Client: Which surface of the target does this minibinder cover? The target is the DUF4279 domain-containing protein from Rubrivivax albus.

Target sequence: MLRLAGQAPRRCARLSSNVRPHTQMSSAAITEYTSSVALVILGESLDPASITSRLGMEPHESWMRGQLKRVGTNVHQWGGWKRFLPEALKAATVEEQLNYWIEELVPREEPLESIAGSGARCSLDVFVSSDAAWFKLSCEVNRSIAALPVSIEFTFWSSSSAALYLETQHHPSEQGAA

Starting design, 64 residues: MEELFKKIEKDLVNALNNKDDGVPGSLVFDKIFRKYISLGVDSDIAIKIIKKIIKKHDLSSELQ

Predicted structure:
């Protein structure tokens, strides 16, 4: 799949009445955001080792139902398997990050269908940090994701908190497996 | 600063411990950060404290 050009800072807003604002953004700060897209698989009886084997992909984080959570005394109520976006793509647009996952998951559609068919919840979790963000998902991206047995989940949080994300990240390929 | 650290740490640990597995950890960090900003804590101080808590408990993966 060809990588689409990054999101243009230009906006064209058509208002139905007497206002036609010129929406082209002239400042890179207005179009900038921090984002990531992770593959998340959750299931009541999920066996993460089986997911790894069937997809041929290692998780960065996984757990069994009943495993103690990282903090506190509660246990996980479902099994989980997460794989994070490669570090090289952390500066990419949301669409470019989704294209990465499309390229990874289309060849794995059959095992992913089997995993989802067993009752697991498969999602591409899109995380965006900005006070104001604009991005597009092309028709081709929408069609490609719709052909996969995954939901898309969006989480937005403020740019004030983005400093926590950028400065505390570990390289996903090395730390998530532990 | 010690008292503030312990308050923020308690809130974060409780929220992460009680979070449903399908809810992103990033929402917890954002909620706690905004809570303390609204209580008048300087944003740079709150960020420093939360980063120390993330490092102390090895919570960087919860930022997703």
């Amino acid at each position: 799949m060809l990588r689409l050009a990054g999101q243009a800072p230009r906006r064209c807003a058509r208002l139905s009445s007497n206002v036609r604002p010129h929406t082209q953004m002239s400042s890179a700060a207005i179009t900038e955001y921090t984002s990531s897209v992770a593959l998340v698989i959750l299931g009541e009886s999920l066996d993460p080792a089986s997911i790894t084997s069937r997809l041929g992909m290692e998780p960065h984080e996984s757990w069994m139902r009943g495993q103690l959570k990282r903090v506190g005394t509660n246990v996980h109520q479902w099994g989980g398997w997460k794989r994070f976006l490669p570090e090289a793509l952390k500066a990419a647009t949301v669409e470019e990050q989704l294209n990465y996952w499309i390229e990874e998951l289309v060849p794995r559609e059959e095992p992913l269908e089997s995993i989802a068919g067993s009752g697991a919840r498969c999602s591409l979790d899109v995380f965006v940090s900005s006070d104001a963000a604009w991005f597009k998902l092309s028709c081709e991206v929408n069609r490609s994701i719709a052909a996969l047995p995954v939901s898309i989940e969006f989480t937005f949080w403020s740019s004030s908190s983005a400093a926590l994300y950028l400065e505390t990240q570990h390289h996903p390929s090395e730390q998530g497996a532990a | 600063m010690e008292e503030l650290f312990k308050k923020i740490e308690k809130d974060l640990v409780n929220a992460l411990n009680n979070k449903d597995d399908g809810v992103p950890g990033s929402l917890v960090f954002d909620k706690i950060f905004r809570k303390y900003i609204s209580l008048g804590v300087d944003s740079d101080i709150a960020i420093k404290i939360i980063k120390k808590i993330i490092k102390k408990h090895d919570l960087s993966s919860e930022l997703q």

Consultant: It lies across strands bearing the target's Phe127, Thr155 and Trp157, reaching the loop from Lys69 to Trp78 and the stretch around Ala163. All structures and outcomes here are predictions, not experimental measurements.

Client: What happens with G22L+S61G in the binder?

Consultant: The pair is expected to enhance affinity. In the binder's first loop, Gly22 only grazes the target, whereas Leu22 lays a hydrophobic side chain against target Trp78. In helix 4, Gly61 trades serine's contact with target Phe84 for a backbone hydrogen bond to target Lys82. Either replacement could be responsible, and both carry forward.

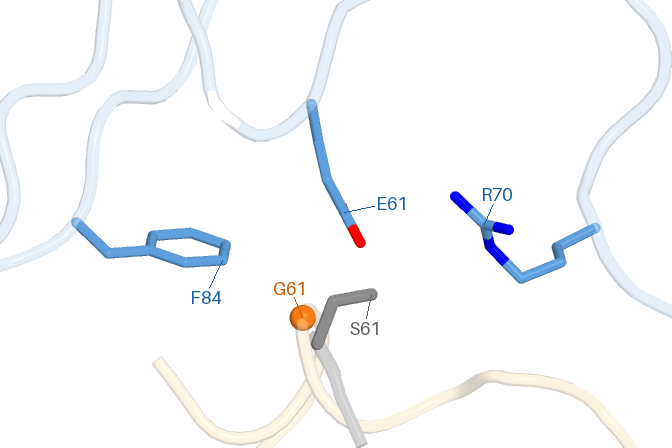
S61G near target Glu61, Arg70 and Phe84, with the old side chain gray, the new orange and target residues blue. Throughout, dashed lines are the polar contacts of just the one model drawn; some don't hold up in repeat predictions, and the text doesn't count them.

Client: And adding D21V+P24R+D58E, all in loops?

Consultant: That is expected to reduce affinity sharply. Binder Asp21 hydrogen-bonds to target His76 and the backbone of Gln77 and Trp78; valine keeps only the packing against Trp78. Glu58 loses aspartate's salt bridge to target Arg70. Arg24 gains salt bridges to target Asp125 and Glu153 that proline cannot make, apparently too little compensation.

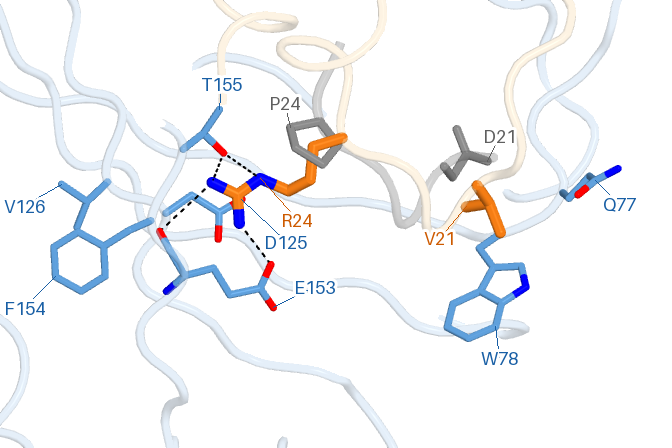
D21V and P24R with target Gln77, Trp78, Asp125 and Glu153.

Client: How about L27V+I47F+E62Y?

Consultant: Affinity is expected to rise, making this the best design so far. The binder shifts, and position 47 in helix 3 leaves target Ala163 and Leu164 for Trp157, Ser158 and Ser159. Tyr62 rests against target Arg70, where glutamate had no lasting partner, while Val27 gives up leucine's contact with target Thr155. Aromatic rings suit tryptophan and arginine neighbours, which may explain the gain.

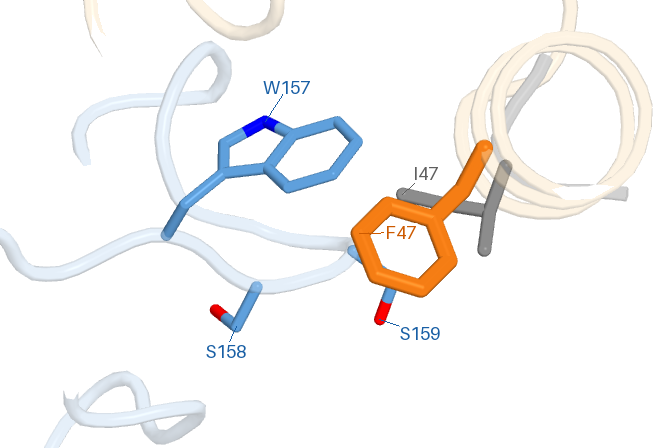
I47F with target Trp157, Ser158 and Ser159, the old binder laid onto the new pose.

Client: What does D21V+R34V do?

Consultant: A large drop in affinity is expected. The variant cannot be placed reliably, so its contacts are unknown. It removes binder Asp21, with its hydrogen bonds to the target loop, and Arg34, which reaches from helix 2 to target Ala162. Valine's side chain cannot supply those bonds.

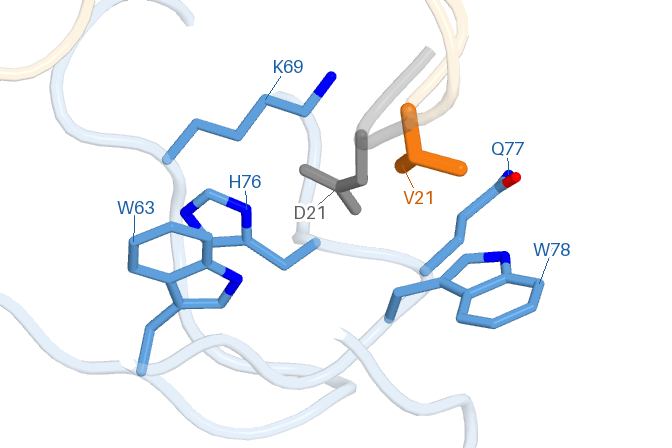
D21V with target His76, Gln77 and Trp78, the variant laid onto the earlier pose.

Client: And N17Q+R34I+L59Y?

Consultant: This variant is expected to reduce affinity greatly. Asn17, in binder helix 1, hydrogen-bonds to the backbone of target Thr73 and Asn74, and the longer glutamine side chain keeps only the Thr73 bond. Ile34 loses target Ala162, while Tyr59 meets target Arg70 and Val71 as leucine did. A poorer fit to the loop is one possible cause.

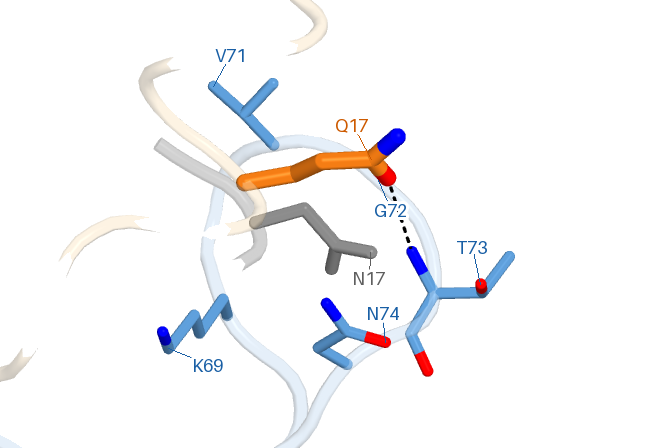
N17Q beside target Lys69, Val71, Gly72, Thr73 and Asn74.

Client: How does N18Y+D21Y+D30E fare?

Consultant: Expected affinity falls steeply, and no dependable binding arrangement emerges. In the best design so far, Asn18, Asp21 and Asp30 hydrogen-bond to target Asn74, His76 and Trp157, respectively. Larger side chains may not fit these close polar contacts.

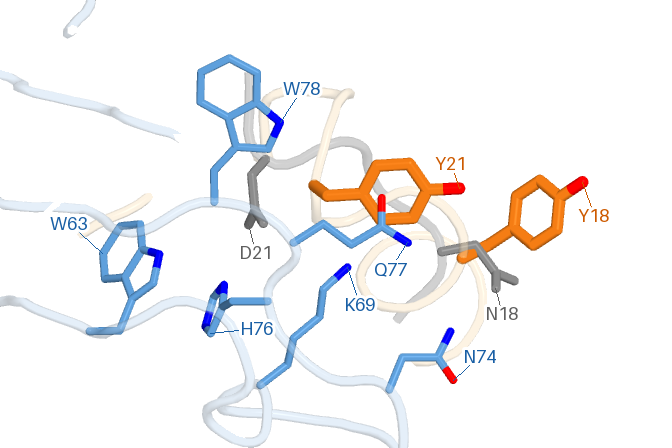
D21Y and N18Y with target Asn74, His76 and Trp78, the variant laid onto the earlier pose.

Client: What about F29I+F47V?

Consultant: Affinity is expected to stay about the same, so neither is kept. Ile29 still touches target Trp157. The binder shifts, with Val47 meeting target Ala163 and Leu164 instead of Trp157, and binder Asp30 bonding to target Ser161. The alternative contacts seem to offset the lost ones.

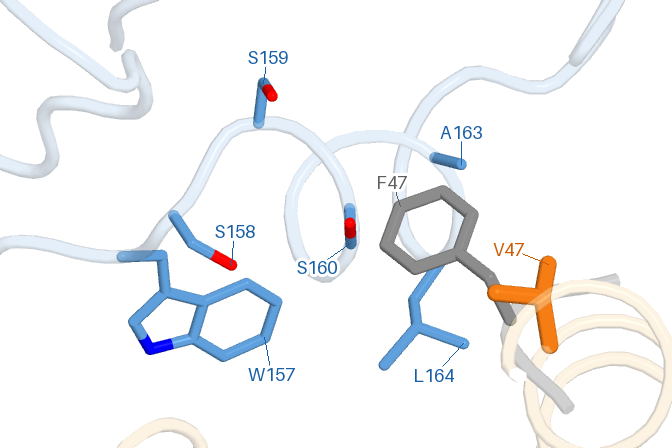
F47V with target Trp157, Ser159, Ala163 and Leu164.

Client: And S26A+F33Q+Q64N?

Consultant: Together they are expected to enhance affinity, and all carry forward. In helix 2, Gln33 exchanges phenylalanine's packing for hydrogen bonds to target Trp157 and the backbone of Ser158 and Ser159, polar groups that suit an amide. Ala26 keeps serine's contact with target Phe127. At the binder's end, Asn64 loses Phe127 but retains bonds to the backbone of target Ser36 and Asp125, adding a bond to the Ser36 side chain. No replacement can be credited alone.

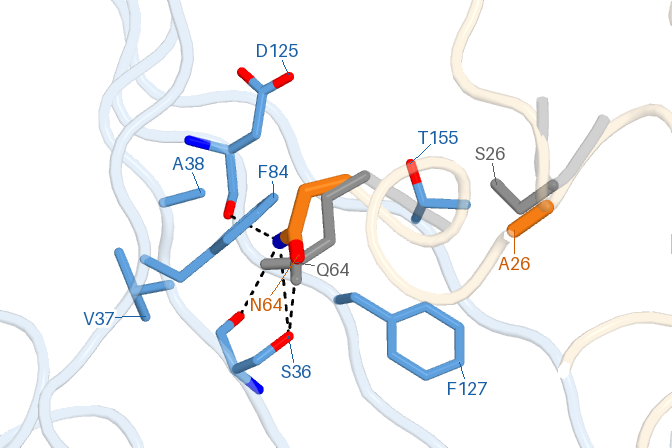
Q64N and S26A with target Ser36, Ala38, Asp125 and Phe127.

Client: What comes of Q33N+D44P?

Consultant: It is expected to reduce affinity severely, and the binder's placement becomes uncertain. Asparagine may be too short for the bonds that binder Gln33 makes. Asp44 only brushes target Ser159, but proline there could disturb helix 3.

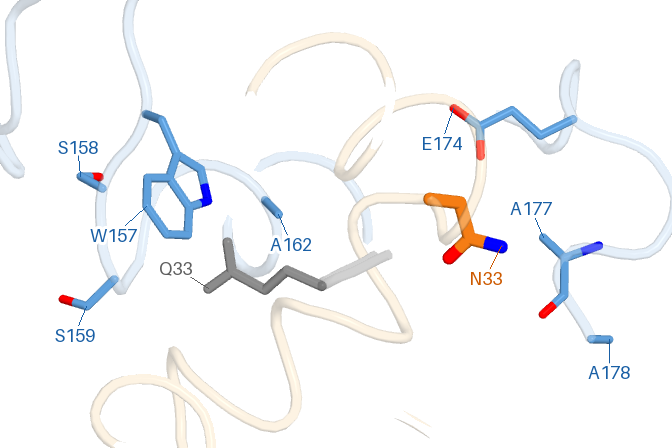
Q33N with target Trp157, Ser158 and Ser159, the variant laid onto the earlier pose.

Client: How about V13L+K31R+S38E?

Consultant: Predicted affinity hardly moves, and the best design so far stands. In helix 1, Leu13 reaches target Val71 more fully than valine, but binder His57 loses its contact there. Position 31 has no persistent partner either way, and Glu38 merely skims target His170.

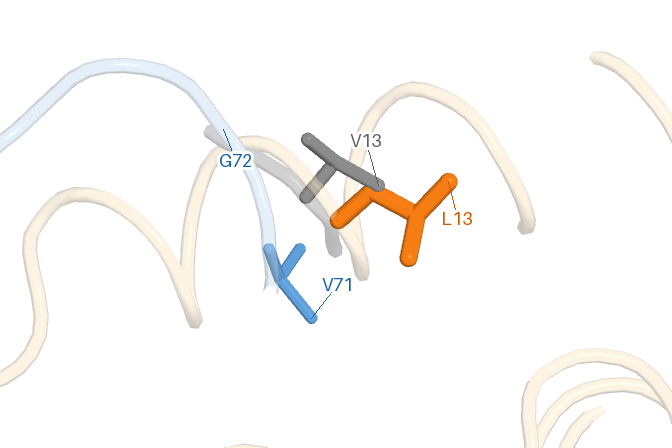
V13L beside target Val71 and Gly72.

Client: And F29I+I50V+L63E?

Consultant: These are expected to reduce affinity substantially. All still touch target Trp157, but Glu63 puts a charge where leucine lay against the rings of target Phe127 and Trp157. Hydrogen bonds to the target's Ser159 backbone also disappear. Burying that charge is a plausible cause, although the smaller Val50 may contribute.

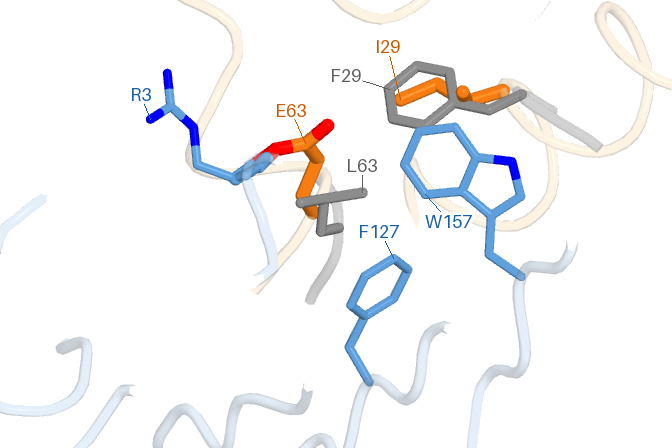
L63E and F29I with target Arg3, Phe127 and Trp157.

Client: What is the outlook for N18I+D21L+N64D?

Consultant: Much weaker binding is predicted. The hydrophobic Ile18 and Leu21 forfeit hydrogen bonds to the target loop at Asn74 and from His76 to Trp78, and neighbouring binder Leu22 loses contacts too. Asp64 drops asparagine's bonds to target Ser36 and Asp125. The damage may come from either site.

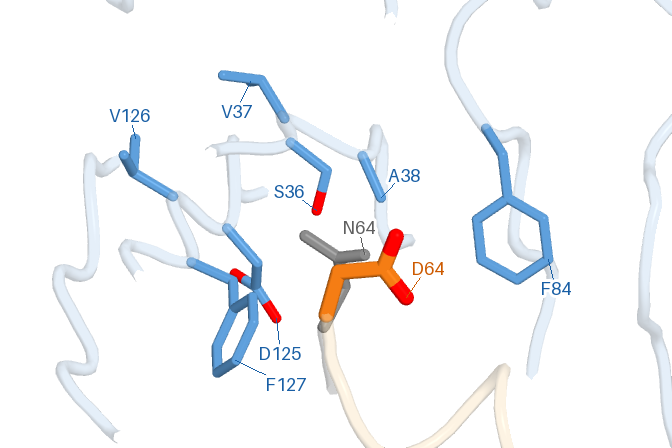
N64D with target Ser36, Ala38, Phe84 and Asp125.

Client: And for D21S+K35F+L63P?

Consultant: The combination is expected to reduce affinity markedly. Ser21, though polar, does not reproduce aspartate's hydrogen bonds to the target loop. Pro63 loses leucine's hold on target Phe127 and Trp157 and may distort helix 4. Position 35 makes no lasting contact before or after.

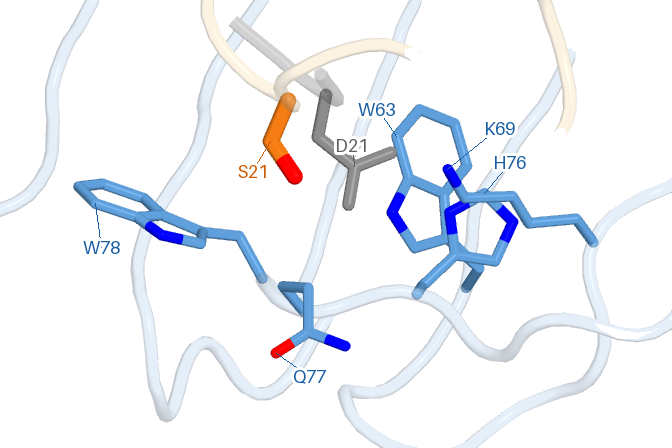
D21S beside target His76, Gln77 and Trp78.

Client: What about A26N+F47L?

Consultant: A large loss of affinity is expected. The binder shifts, taking position 26 from target Phe127 to Tyr165, and position 47 from the target's Trp157 region to Leu164. Binder Gln33 and Ser43 lose their bonds to the target backbone. Valine at 47 was tolerated in an earlier background, so the cause may be Asn26, or a shift that costs more with Gln33 present.

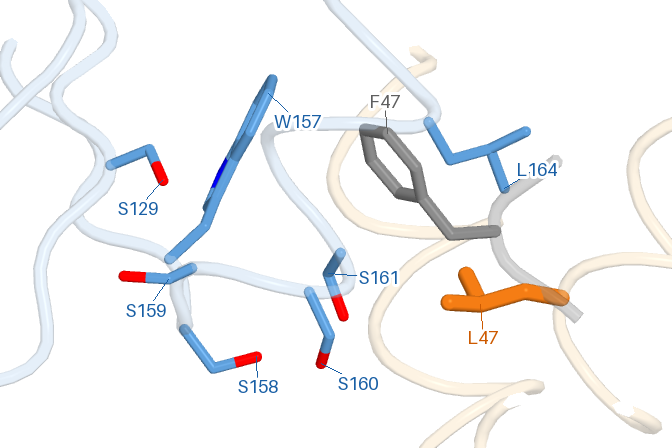
F47L with target Trp157, Ser158, Ser159 and Leu164.

Client: How does K31Q+D58N compare?

Consultant: It is expected to leave affinity essentially unchanged and is not adopted. Position 31 still has no regular partner. Asn58 swaps the salt bridge with target Arg70 for a backbone hydrogen bond, suggesting that the binder's charge here is dispensable.

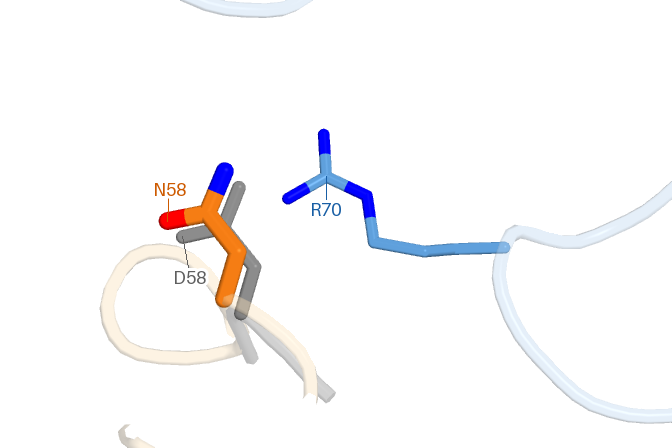
D58N beside target Arg70.

Client: And V13L+K31Q?

Consultant: No real change in affinity is expected, so the best design so far stays. Leu13 gains fuller contact with target Val71 while binder His57 loses it, which may be an even trade. Gln31, like lysine, does not engage the target.

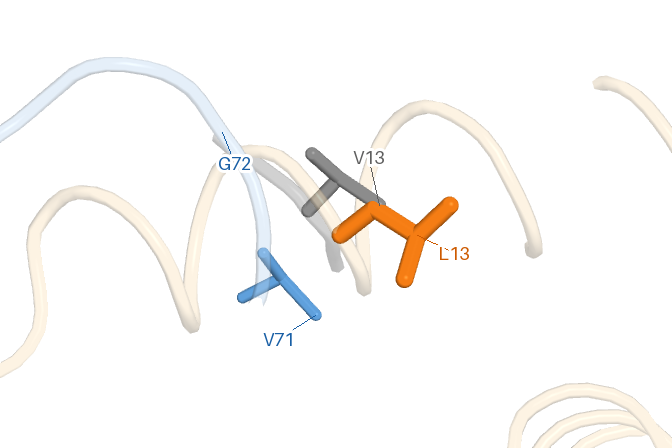
V13L with target Val71 and Gly72.

Client: What does V27Q+F29I+S43P give?

Consultant: It is expected to reduce affinity. In helix 3, Pro43 lacks serine's hydrogen bond to the backbone of target Ser159, and binder Gln33 loses its bond there too. That seems the likeliest cause, since Ile29 still meets target Trp157 and Gln27 gives up only a faint contact with target Thr155.

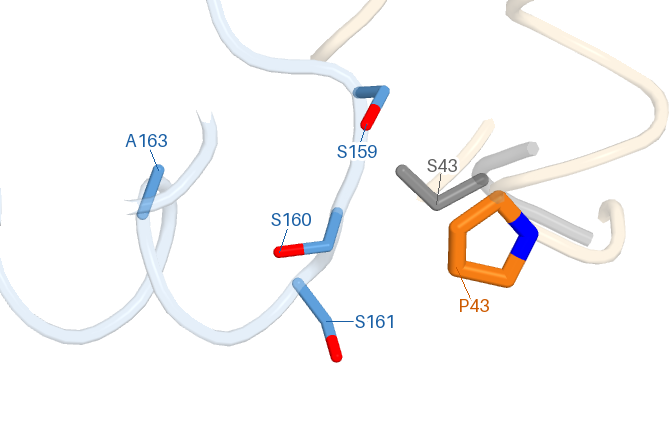
S43P near target Ser159, Ser160, Ser161 and Ala163.

Client: And R34Y+I37L+N64D?

Consultant: Lower affinity is expected. Tyr34 and Leu37 broaden the contact with the target helix from Ala162 to Leu166. Asp64 keeps a bond to target Ser36 but loses those to the backbone of Ser36 and Asp125. Aspartate lacks asparagine's amide donor, a loss that may outweigh the added packing.

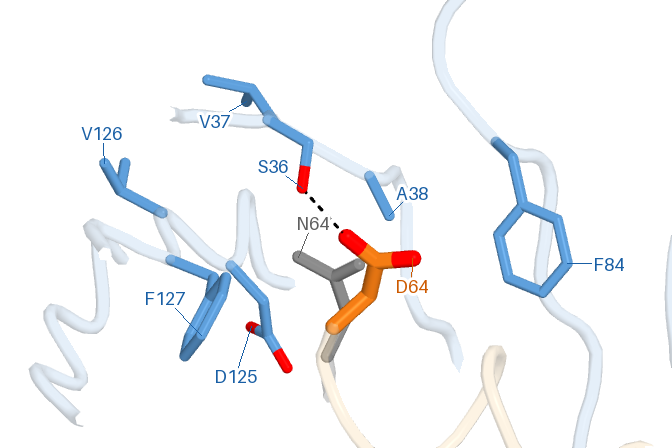
N64D near target Ser36, Ala38, Phe84 and Asp125.

Client: Which design comes out best overall?

Consultant: The one carrying G22L+S26A+L27V+F33Q+I47F+S61G+E62Y+Q64N, which is expected to bind far more tightly than the start and has a confidently predicted interface.

Its sequence: MEELFKKIEKDLVNALNNKDDLVPGAVVFDKIQRKYISLGVDSDIAFKIIKKIIKKHDLSGYLN

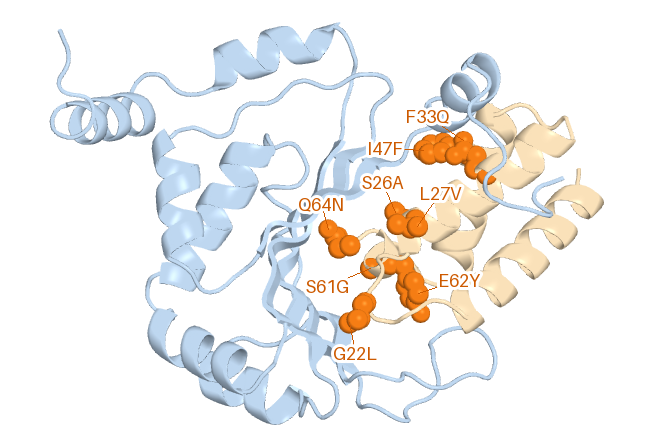
The whole final complex, target pale blue and binder pale orange, with side chains that differ from the start as orange spheres.

Client: So what does this target want from a binder?

Consultant: Replacements come in groups, so individual preferences are inferences. Along the target loop from Lys69 to Trp78, the predictions favor short hydrogen-bonding side chains at binder Asn17, Asn18 and especially Asp21, with hydrophobic Leu22 alongside. Every variant lacking Asp21 has much lower predicted affinity.

Around target Phe127 and Trp157, they favor a nonpolar binder face: small Ala26, with Phe29, Phe47, Ile50 and Leu63. At its edges, binder Gln33 and Ser43 bond to the target backbone around Ser159, and the amide of binder Asn64 suits target Ser36 and Asp125.

Binder positions 13 and 31 tolerate the changes tried, and 58 accepts asparagine. The predictions disfavor variants with acidic residues at 63 or 64, proline at 43, 44 or 63, or new contacts gained alongside the loss of those hydrogen bonds to the target backbone.